Nanobody variants against an Hsp20/alpha crystallin family protein

The starting design was a 120-residue nanobody (VHH) that sat across the strands and neighbouring loops of an Hsp20/alpha crystallin family protein, using all three CDRs and part of its framework. Every structure and outcome described here is a computational prediction, untested by experiment.

Target sequence: MSEMANVEDKEEIKEIEEKSVKRVLIPEICMYDNKESTGYIMEVILPGVEKEDVKVKMNKDNLVIYGESDNIKYGGVFQLCCPVDHENAKSTYNNGLLKIEVPYIDELKDIIEVKIE

Starting nanobody: EVQVVESGGGLVQPGGSLRLSCAASGFTEPFSSFHVGWYRQAPGNQHERVAIIGKGGPTYYPDSVKGRFTISRDNAKNTGYLQMNSLKSEDTAVYYCAAILLGGGRLYYWGQGTQVTVSS

Co-folded model of the target and the binder:
Amino acid sequence: MSEMANVEDKEEIKEIEEKSVKRVLIPEICMYDNKESTGYIMEVILPGVEKEDVKVKMNKDNLVIYGESDNIKYGGVFQLCCPVDHENAKSTYNNGLLKIEVPYIDELKDIIEVKIE
Amino acid sequence: EVQVVESGGGLVQPGGSLRLSCAASGFTEPFSSFHVGWYRQAPGNQHERVAIIGKGGPTYYPDSVKGRFTISRDNAKNTGYLQMNSLKSEDTAVYYCAAILLGGGRLYYWGQGTQVTVSS
Repeated sequence: MSEMANVEDKEEIKEIEEKSVKRVLIPEICMYDNKESTGYIMEVILPGVEKEDVKVKMNKDNLVIYGESDNIKYGGVFQLCCPVDHENAKSTYNNGLLKIEVPYIDELKDIIEVKIE
Repeated sequence: EVQVVESGGGLVQPGGSLRLSCAASGFTEPFSSFHVGWYRQAPGNQHERVAIIGKGGPTYYPDSVKGRFTISRDNAKNTGYLQMNSLKSEDTAVYYCAAILLGGGRLYYWGQGTQVTVSS
């Protein structure tokens, strides 16, 4: 079994095609650990798409990307291997490159020292 | 040759336990550079992530298995493990191990899967 995630990708592509007469593609994505190994850096390639036509959605387990140009629609759902603190995601877009930085969930983030009296 | 191989599956009664192993070999990167995940797929269902252990050590579980399953790893042996306790019929599935290397084009290296059947 080589492509366990492709079932969701096929369903999303079909849904997008029903909404458009344009070519529909899954965008190319690269994922990296950040320097401290505390989160993802993700780079999504959306050539020809203006910033205003890019939509990025996340939950703790999934990244959803939509982009549209005059000729092409891009759509993809990407499962994240490690769950993320999606509310602290940051993104930038420049010349067709969407860059997303998001921390992994840190269950000890809010831990505080309890004073012993 | 790059390989990920699961073992330890089988038939077990409800309430029983199994320990799955995930042996990685043939990689040029050290095993410590990989996140390790366990996934399962029952017939007619999509895959479900049931455990992940990050290369830094933190572990994550969905609510369906939290408290019952424990992922661990031994980087010196290039091996990941999934301890499954208090097994239920709903846990019946093929279990897959993934070695996950971020950076570059290929992210996931899957094994062939091992069957776990929980039946009375």

Residues are numbered sequentially along each chain, not by an antibody scheme. The target's C81 and C82 lay at the centre of the site, covered by the binder's H35 in CDR1, I52 in CDR2 and I100 in CDR3. On the strand side, binder H35 hydrogen-bonded to target D33, and binder K55 formed a salt bridge with the same residue. Binder L102 rested against target M31, Y32 and Y40, while binder G103 made a backbone hydrogen bond with target M31. On the loop side, the binder's framework R49 paired with target D61 and bonded to the backbone of target L80 and C81, and binder Y60 lay against target P83 and I105.

The first mutant, G54T/P58I in CDR2, made the modelled interaction much stronger. Neither original residue had kept a steady contact with the target. Now T54 lay against target C82 and Y104, and I58 against target Y104 and D106. These branched side chains probably helped by covering surface around the tyrosine ring, although their separate contributions are unknown. Both mutations were carried forward.

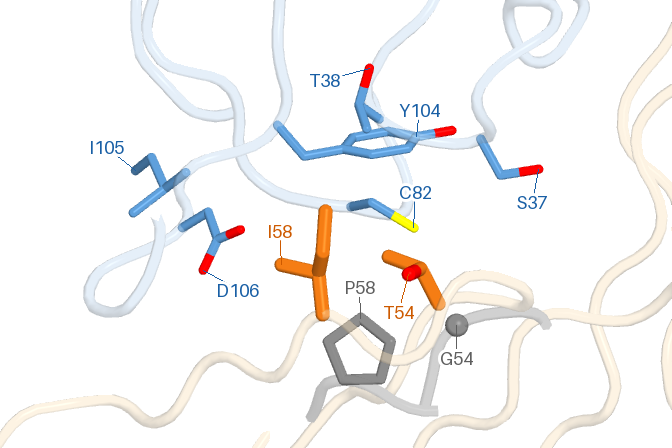
G54T/P58I, with old side chains in gray, new ones in orange and target residues, including C82, Y104 and D106, in blue. Each close-up shows one of several predicted models, with close polar atoms joined by dashes; the description keeps to bonds found in a majority of the models.

G104R, in CDR3, left the modelled interaction about the same as in the best design so far. The glycine had made a backbone hydrogen bond with target M31, whereas the arginine formed a salt bridge with target E28. Contacts of binder H35 with target Y104 and binder K55 with target S37 were also lost. Gains and losses may have cancelled, and the mutant was set aside.

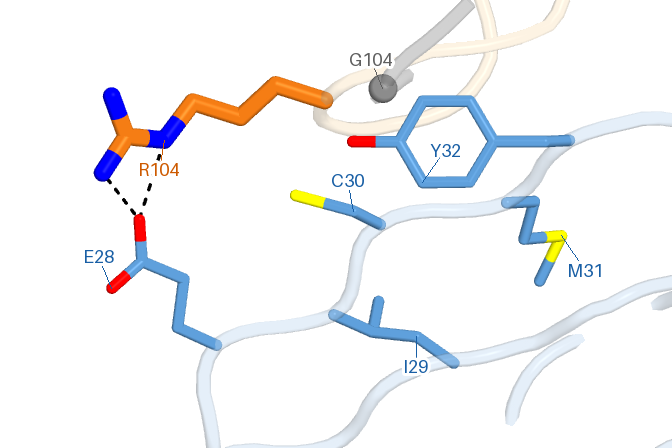
G104R beside the target stretch from E28 to Y32.

With K55Y/G103M, the nanobody was far less likely to bind, by the model. K55 had supplied the salt bridge to target D33, and G103 the backbone bond to target M31. The mutant could not be placed reliably on the target, so its contacts are unknown. Losing the charge pair or crowding a close backbone approach could each have been responsible.

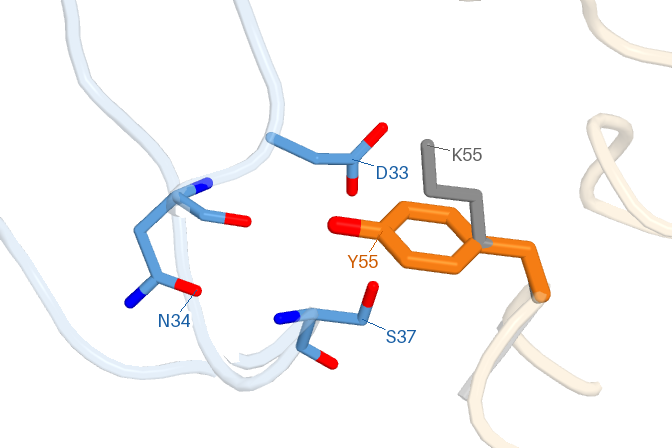
K55Y laid onto the earlier design's pose, near target D33, N34 and S37.

The CDR3 pair G104R/R106D strengthened the modelled interaction. Binder R106 had touched target M31 and bonded to the backbone of target Q79, but the aspartate only grazed Q79. R104 gave up the glycine's backbone bond and merely brushed target E28 and I29. These sparser contacts do not explain the gain. Since G104R alone had been neutral, the benefit probably came from R106D or from the combination. Both were kept.

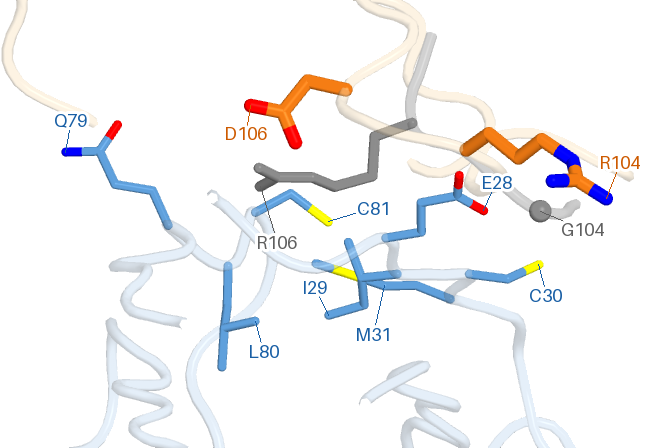
G104R/R106D with target E28, I29, M31 and Q79.

Y60F/D106N was about as likely to bind, by the model, as the best design so far. Phenylalanine kept the tyrosine's contacts with target P83 and I105, suggesting that the hydroxyl mattered little there. Binder N106 gained a hydrogen bond to the backbone of target Q79 and touched target C81, without a net benefit to the pair. Neither mutation was retained.

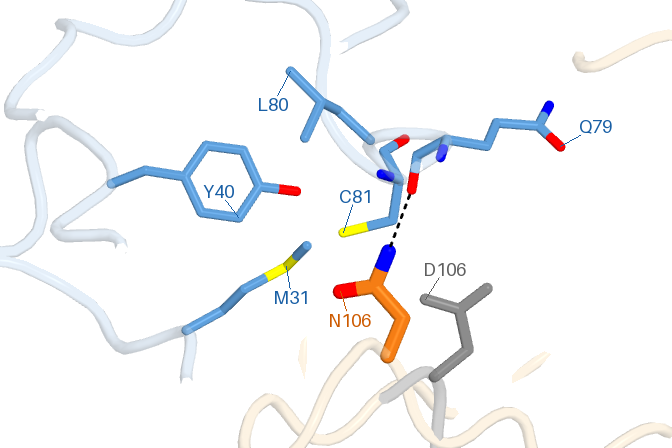
Binder D106N near target Q79, L80 and C81.

Y60V made the modelled interaction much weaker. Valine still reached target P83 and I105, so the contact partners alone do not account for the drop. Given that phenylalanine had been tolerated, a reasonable inference is that this hydrophobic patch needs the broad face of a ring, which a short branched side chain cannot supply.

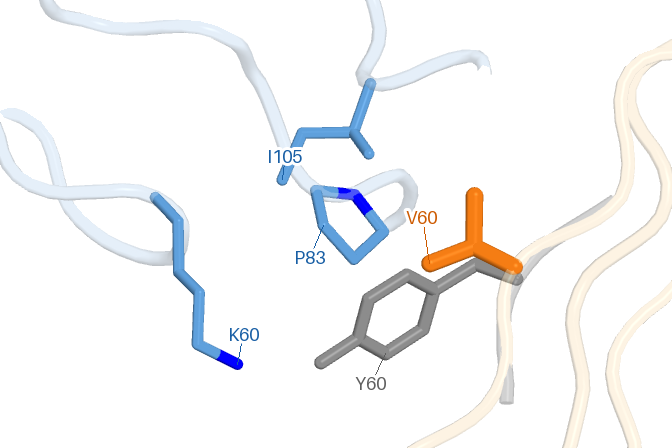
Y60V with target K60, P83 and I105.

The mutant I58H/L102K was less likely to bind, by the model. I58 had nestled against target T38, Y104 and D106, while histidine only skimmed target Y104 and I105. K102 kept the leucine's partners and added a salt bridge to target D33 and a hydrogen bond to target Y104, but binder H35 lost its own bond to that tyrosine. The new polar contacts may not have repaid the looser CDR2 packing or the cost of partly burying a charge.

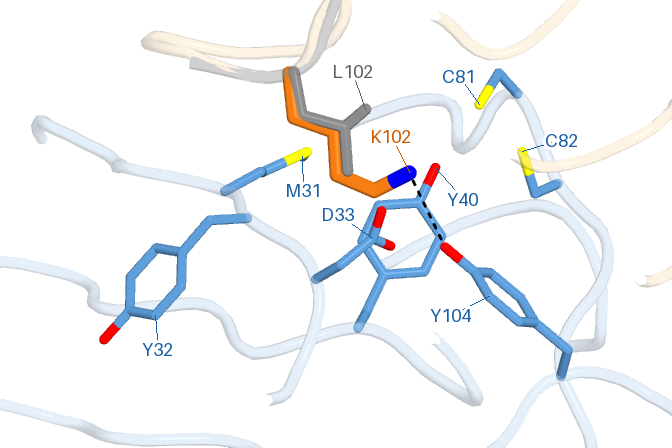
L102K among target M31, Y32, D33, Y40 and Y104.

I100L/L102F, both in CDR3, weakened the modelled interaction sharply. L100 still met target C81, and F102 kept target M31, Y32 and Y40 while also reaching D33. No lost contact explains this result. Both positions stayed hydrophobic, so the difficulty may have been shape, through altered branching at one or extra bulk at the other.

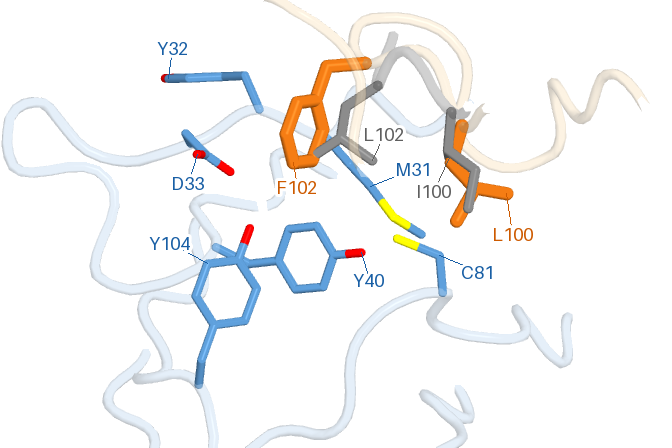
I100L/L102F with target M31, Y32, D33, Y40 and C81.

The single binder mutation D106H made the design more likely to bind, by the model. Where aspartate had hardly reached target Q79, histidine settled among target M31, Y40, L80 and C81. It hydrogen-bonded to Y40 and to the backbone of Q79 and C81. A compact polar ring seems to suit this pocket because it can fill space while satisfying the polar groups around it. D106H joined G54T, P58I and G104R in the best design so far.

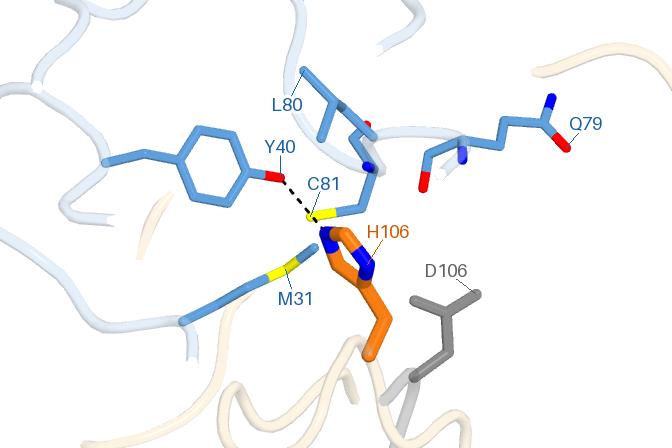
Binder D106H among target M31, Y40, Q79, L80 and C81.

After K55L/H106Q, the modelled interaction was essentially unchanged. L55 still touched target D33 but could not form the salt bridge. Q106 reproduced the histidine's hydrogen bonds and most of its packing, and binder G105 gained a backbone bond to target I29. Glutamine thus looked a workable substitute, and the salt bridge dispensable in this combination. The mutant was not adopted.

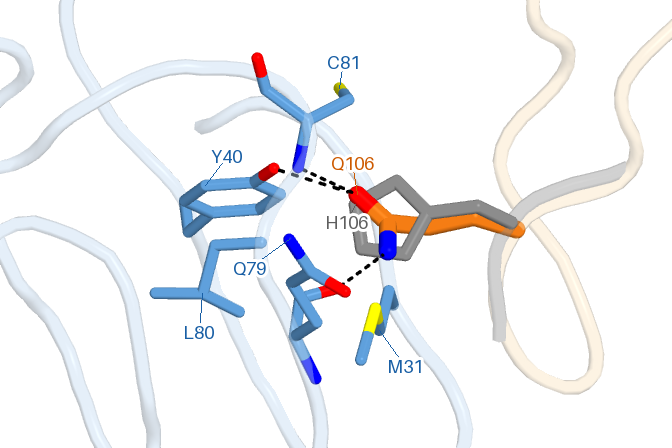
H106Q with target M31, Y40, Q79 and C81.

L102F/H106F left the nanobody much less likely to bind, by the model. F102 added target D33 and C81 to the leucine's contacts. F106 occupied the histidine's pocket but made none of its hydrogen bonds, and binder H35 lost its bond to target Y104. Unsatisfied polar groups are a plausible cause, although L102F had already appeared in a much weaker mutant and may have contributed.

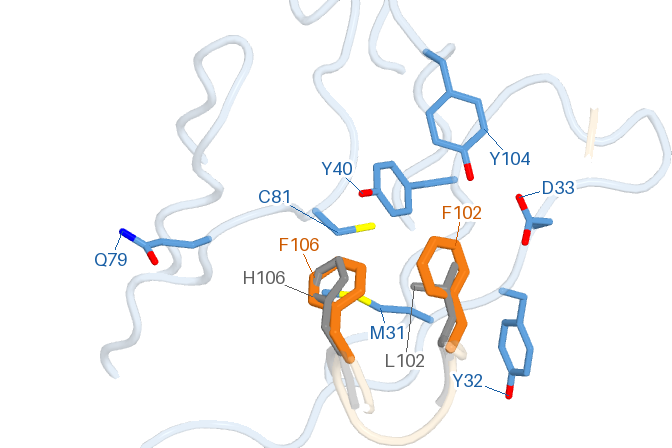
L102F/H106F with target M31, Y32, D33, Y40 and C81.

For K55R/H106Y, the modelled interaction became far weaker. Arginine preserved the salt bridge with target D33. Tyrosine kept the bonds to target Y40 and the C81 backbone but missed the Q79 backbone. Elsewhere, binder Y60 lost contact with target I105, while binder G105 gained a backbone bond to target I29. The larger ring may have shifted the fit, though an effect of K55R cannot be excluded.

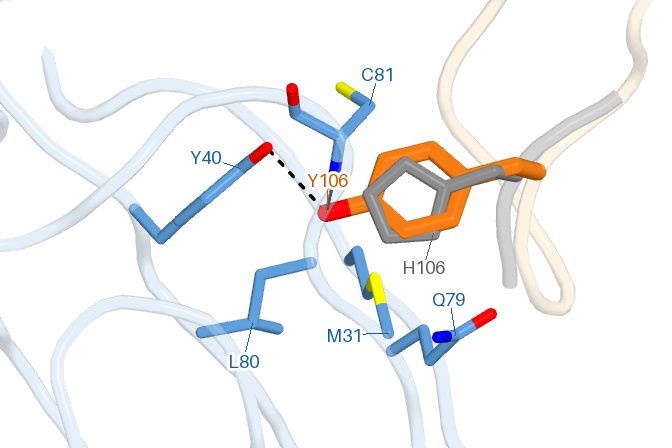
H106Y beside target Y40, Q79, L80 and C81.

G105I in CDR3 weakened the modelled interaction. The glycine had lightly touched target I29 and M31, whereas isoleucine found no lasting contact, and neighbouring binder H106 lost its bond to the target Q79 backbone. Glycine can adopt backbone angles that other residues resist, so it may have helped the loop position the histidine.

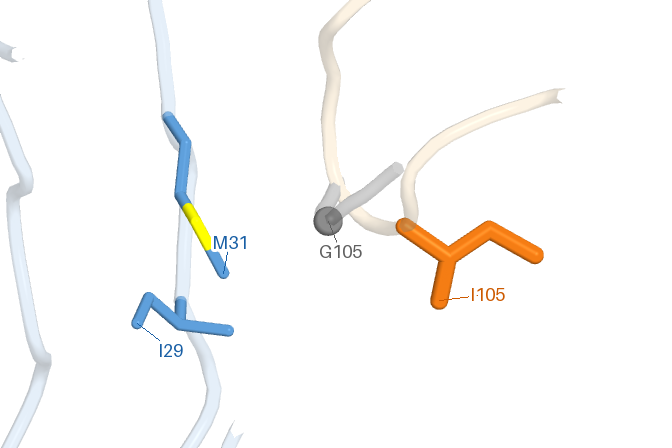
Binder G105I near target I29 and M31.

R104Y/H106Q made no appreciable difference to the predicted likelihood of binding. The binder's new tyrosine lay against target C30, where arginine had only brushed target I29. Glutamine again kept the histidine's hydrogen bonds, and binder G105 bonded to the target I29 backbone. This supported glutamine as an alternative at binder position 106, but the best design so far stayed as it was.

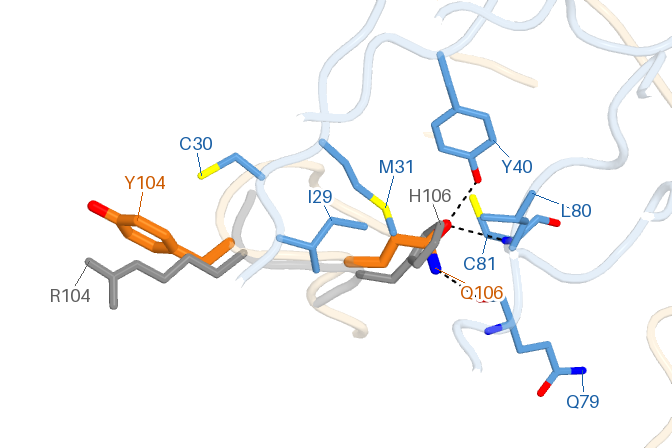
Binder R104Y/H106Q with target I29, C30, Y40, Q79 and C81.

With I52E in CDR2, binding became far less likely, by the model. Isoleucine had sat against target C82. Glutamate made only glancing contact with target C81, C82 and P83, and binder R49 lost its bond to the target C81 backbone. A carboxylate is costly to remove from water, and this largely nonpolar patch probably offered little in return.

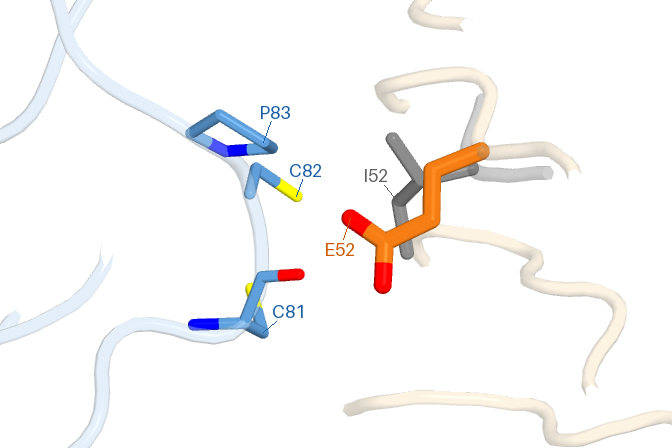
I52E beside target C81, C82 and P83.

I100L/G103E gave a much weaker modelled interaction. L100 stayed against target C81, but E103 lost the glycine's backbone bond to target M31 and held no steady contact of its own. Binder L102 also came away from M31. This suggests that a side chain at binder position 103 disturbs the approach to the strand, although I100L, present in an earlier weak mutant too, could share the blame.

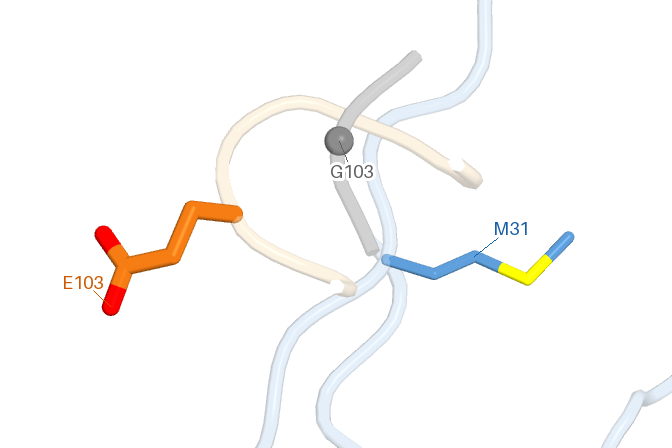
G103E next to target M31.

I58K/H106Y greatly weakened the modelled interaction. K58 traded the isoleucine's packing against target T38, Y104 and D106 for a salt bridge with that aspartate. Binder Y106 again missed the target Q79 backbone, and binder R49 left target P83. Gains elsewhere, including a bond from binder Y60 to the target I105 backbone, did not compensate. Either the lost CDR2 packing or the bulky tyrosine could explain the outcome.

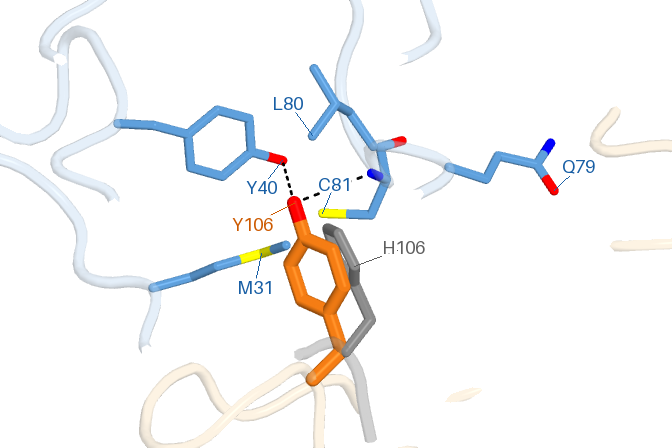
H106Y among target M31, Y40, Q79 and C81.

The mutant G105R/H106F was far less likely to bind, by the model. R105 reached target F78 in place of the glycine's faint contacts with target I29 and M31. F106 lay against target M31, Y40, Q79, L80 and C81 but lacked the histidine's hydrogen bonds. Their absence, reduced loop flexibility, or both probably outweighed the added packing.

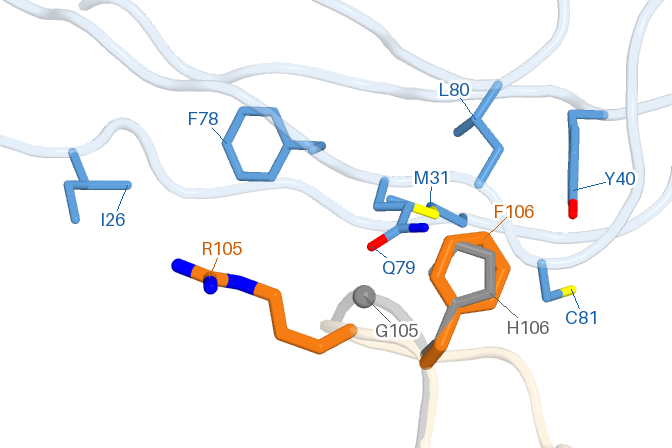
G105R/H106F with target M31, Y40, F78, Q79 and C81.

The best design overall carried G54T/P58I/G104R/R106H relative to the start. Its modelled interaction was much stronger than that of the starting nanobody, and its interface was predicted with confidence.

Final nanobody: EVQVVESGGGLVQPGGSLRLSCAASGFTEPFSSFHVGWYRQAPGNQHERVAIITKGGITYYPDSVKGRFTISRDNAKNTGYLQMNSLKSEDTAVYYCAAILLGRGHLYYWGQGTQVTVSS

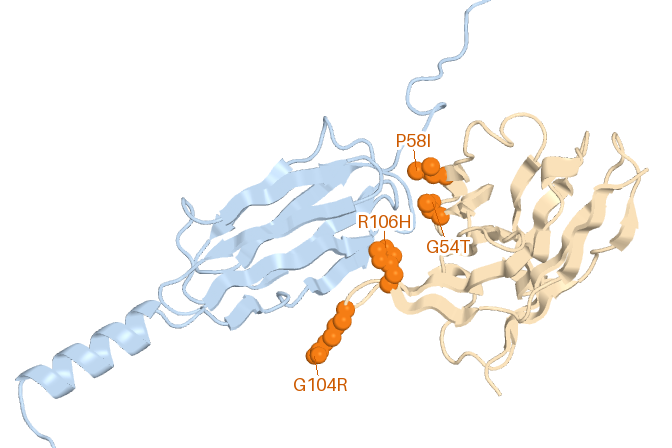
The whole final complex, with the target in pale blue, the binder in pale orange and side chains that differ from the start as orange spheres.

Against this target, the predictions favor close, mostly nonpolar packing from the binder's CDR2. That means isoleucine at 52 against target C82, threonine at 54 and isoleucine at 58 around target Y104, and an aromatic ring at 60 over target P83 and I105. Binder H35 and R49 supplied polar anchors, and binder K66 paired with target E107, though none of these was varied. In CDR3, the predictions favor keeping I100 on target C81, L102 against target M31, Y32 and Y40, and glycine at binder positions 103 and 105. Binder position 106 did best with histidine or glutamine, which bonded to target Y40 and the backbone of both Q79 and C81. Binder positions 55 and 104 appeared to allow some variation.

Single mutations argue against a negative charge at binder position 52, a short side chain at 60 and a bulky one at 105. Paired mutations, with less certainty about the cause, also argue against histidine or lysine at 58, leucine at 100, phenylalanine or lysine at 102, replacing the glycine at 103, and phenylalanine or tyrosine at 106. Overall, the predictions favor snug packing and well-placed hydrogen bonds to the target's backbone over extra bulk or additional salt bridges.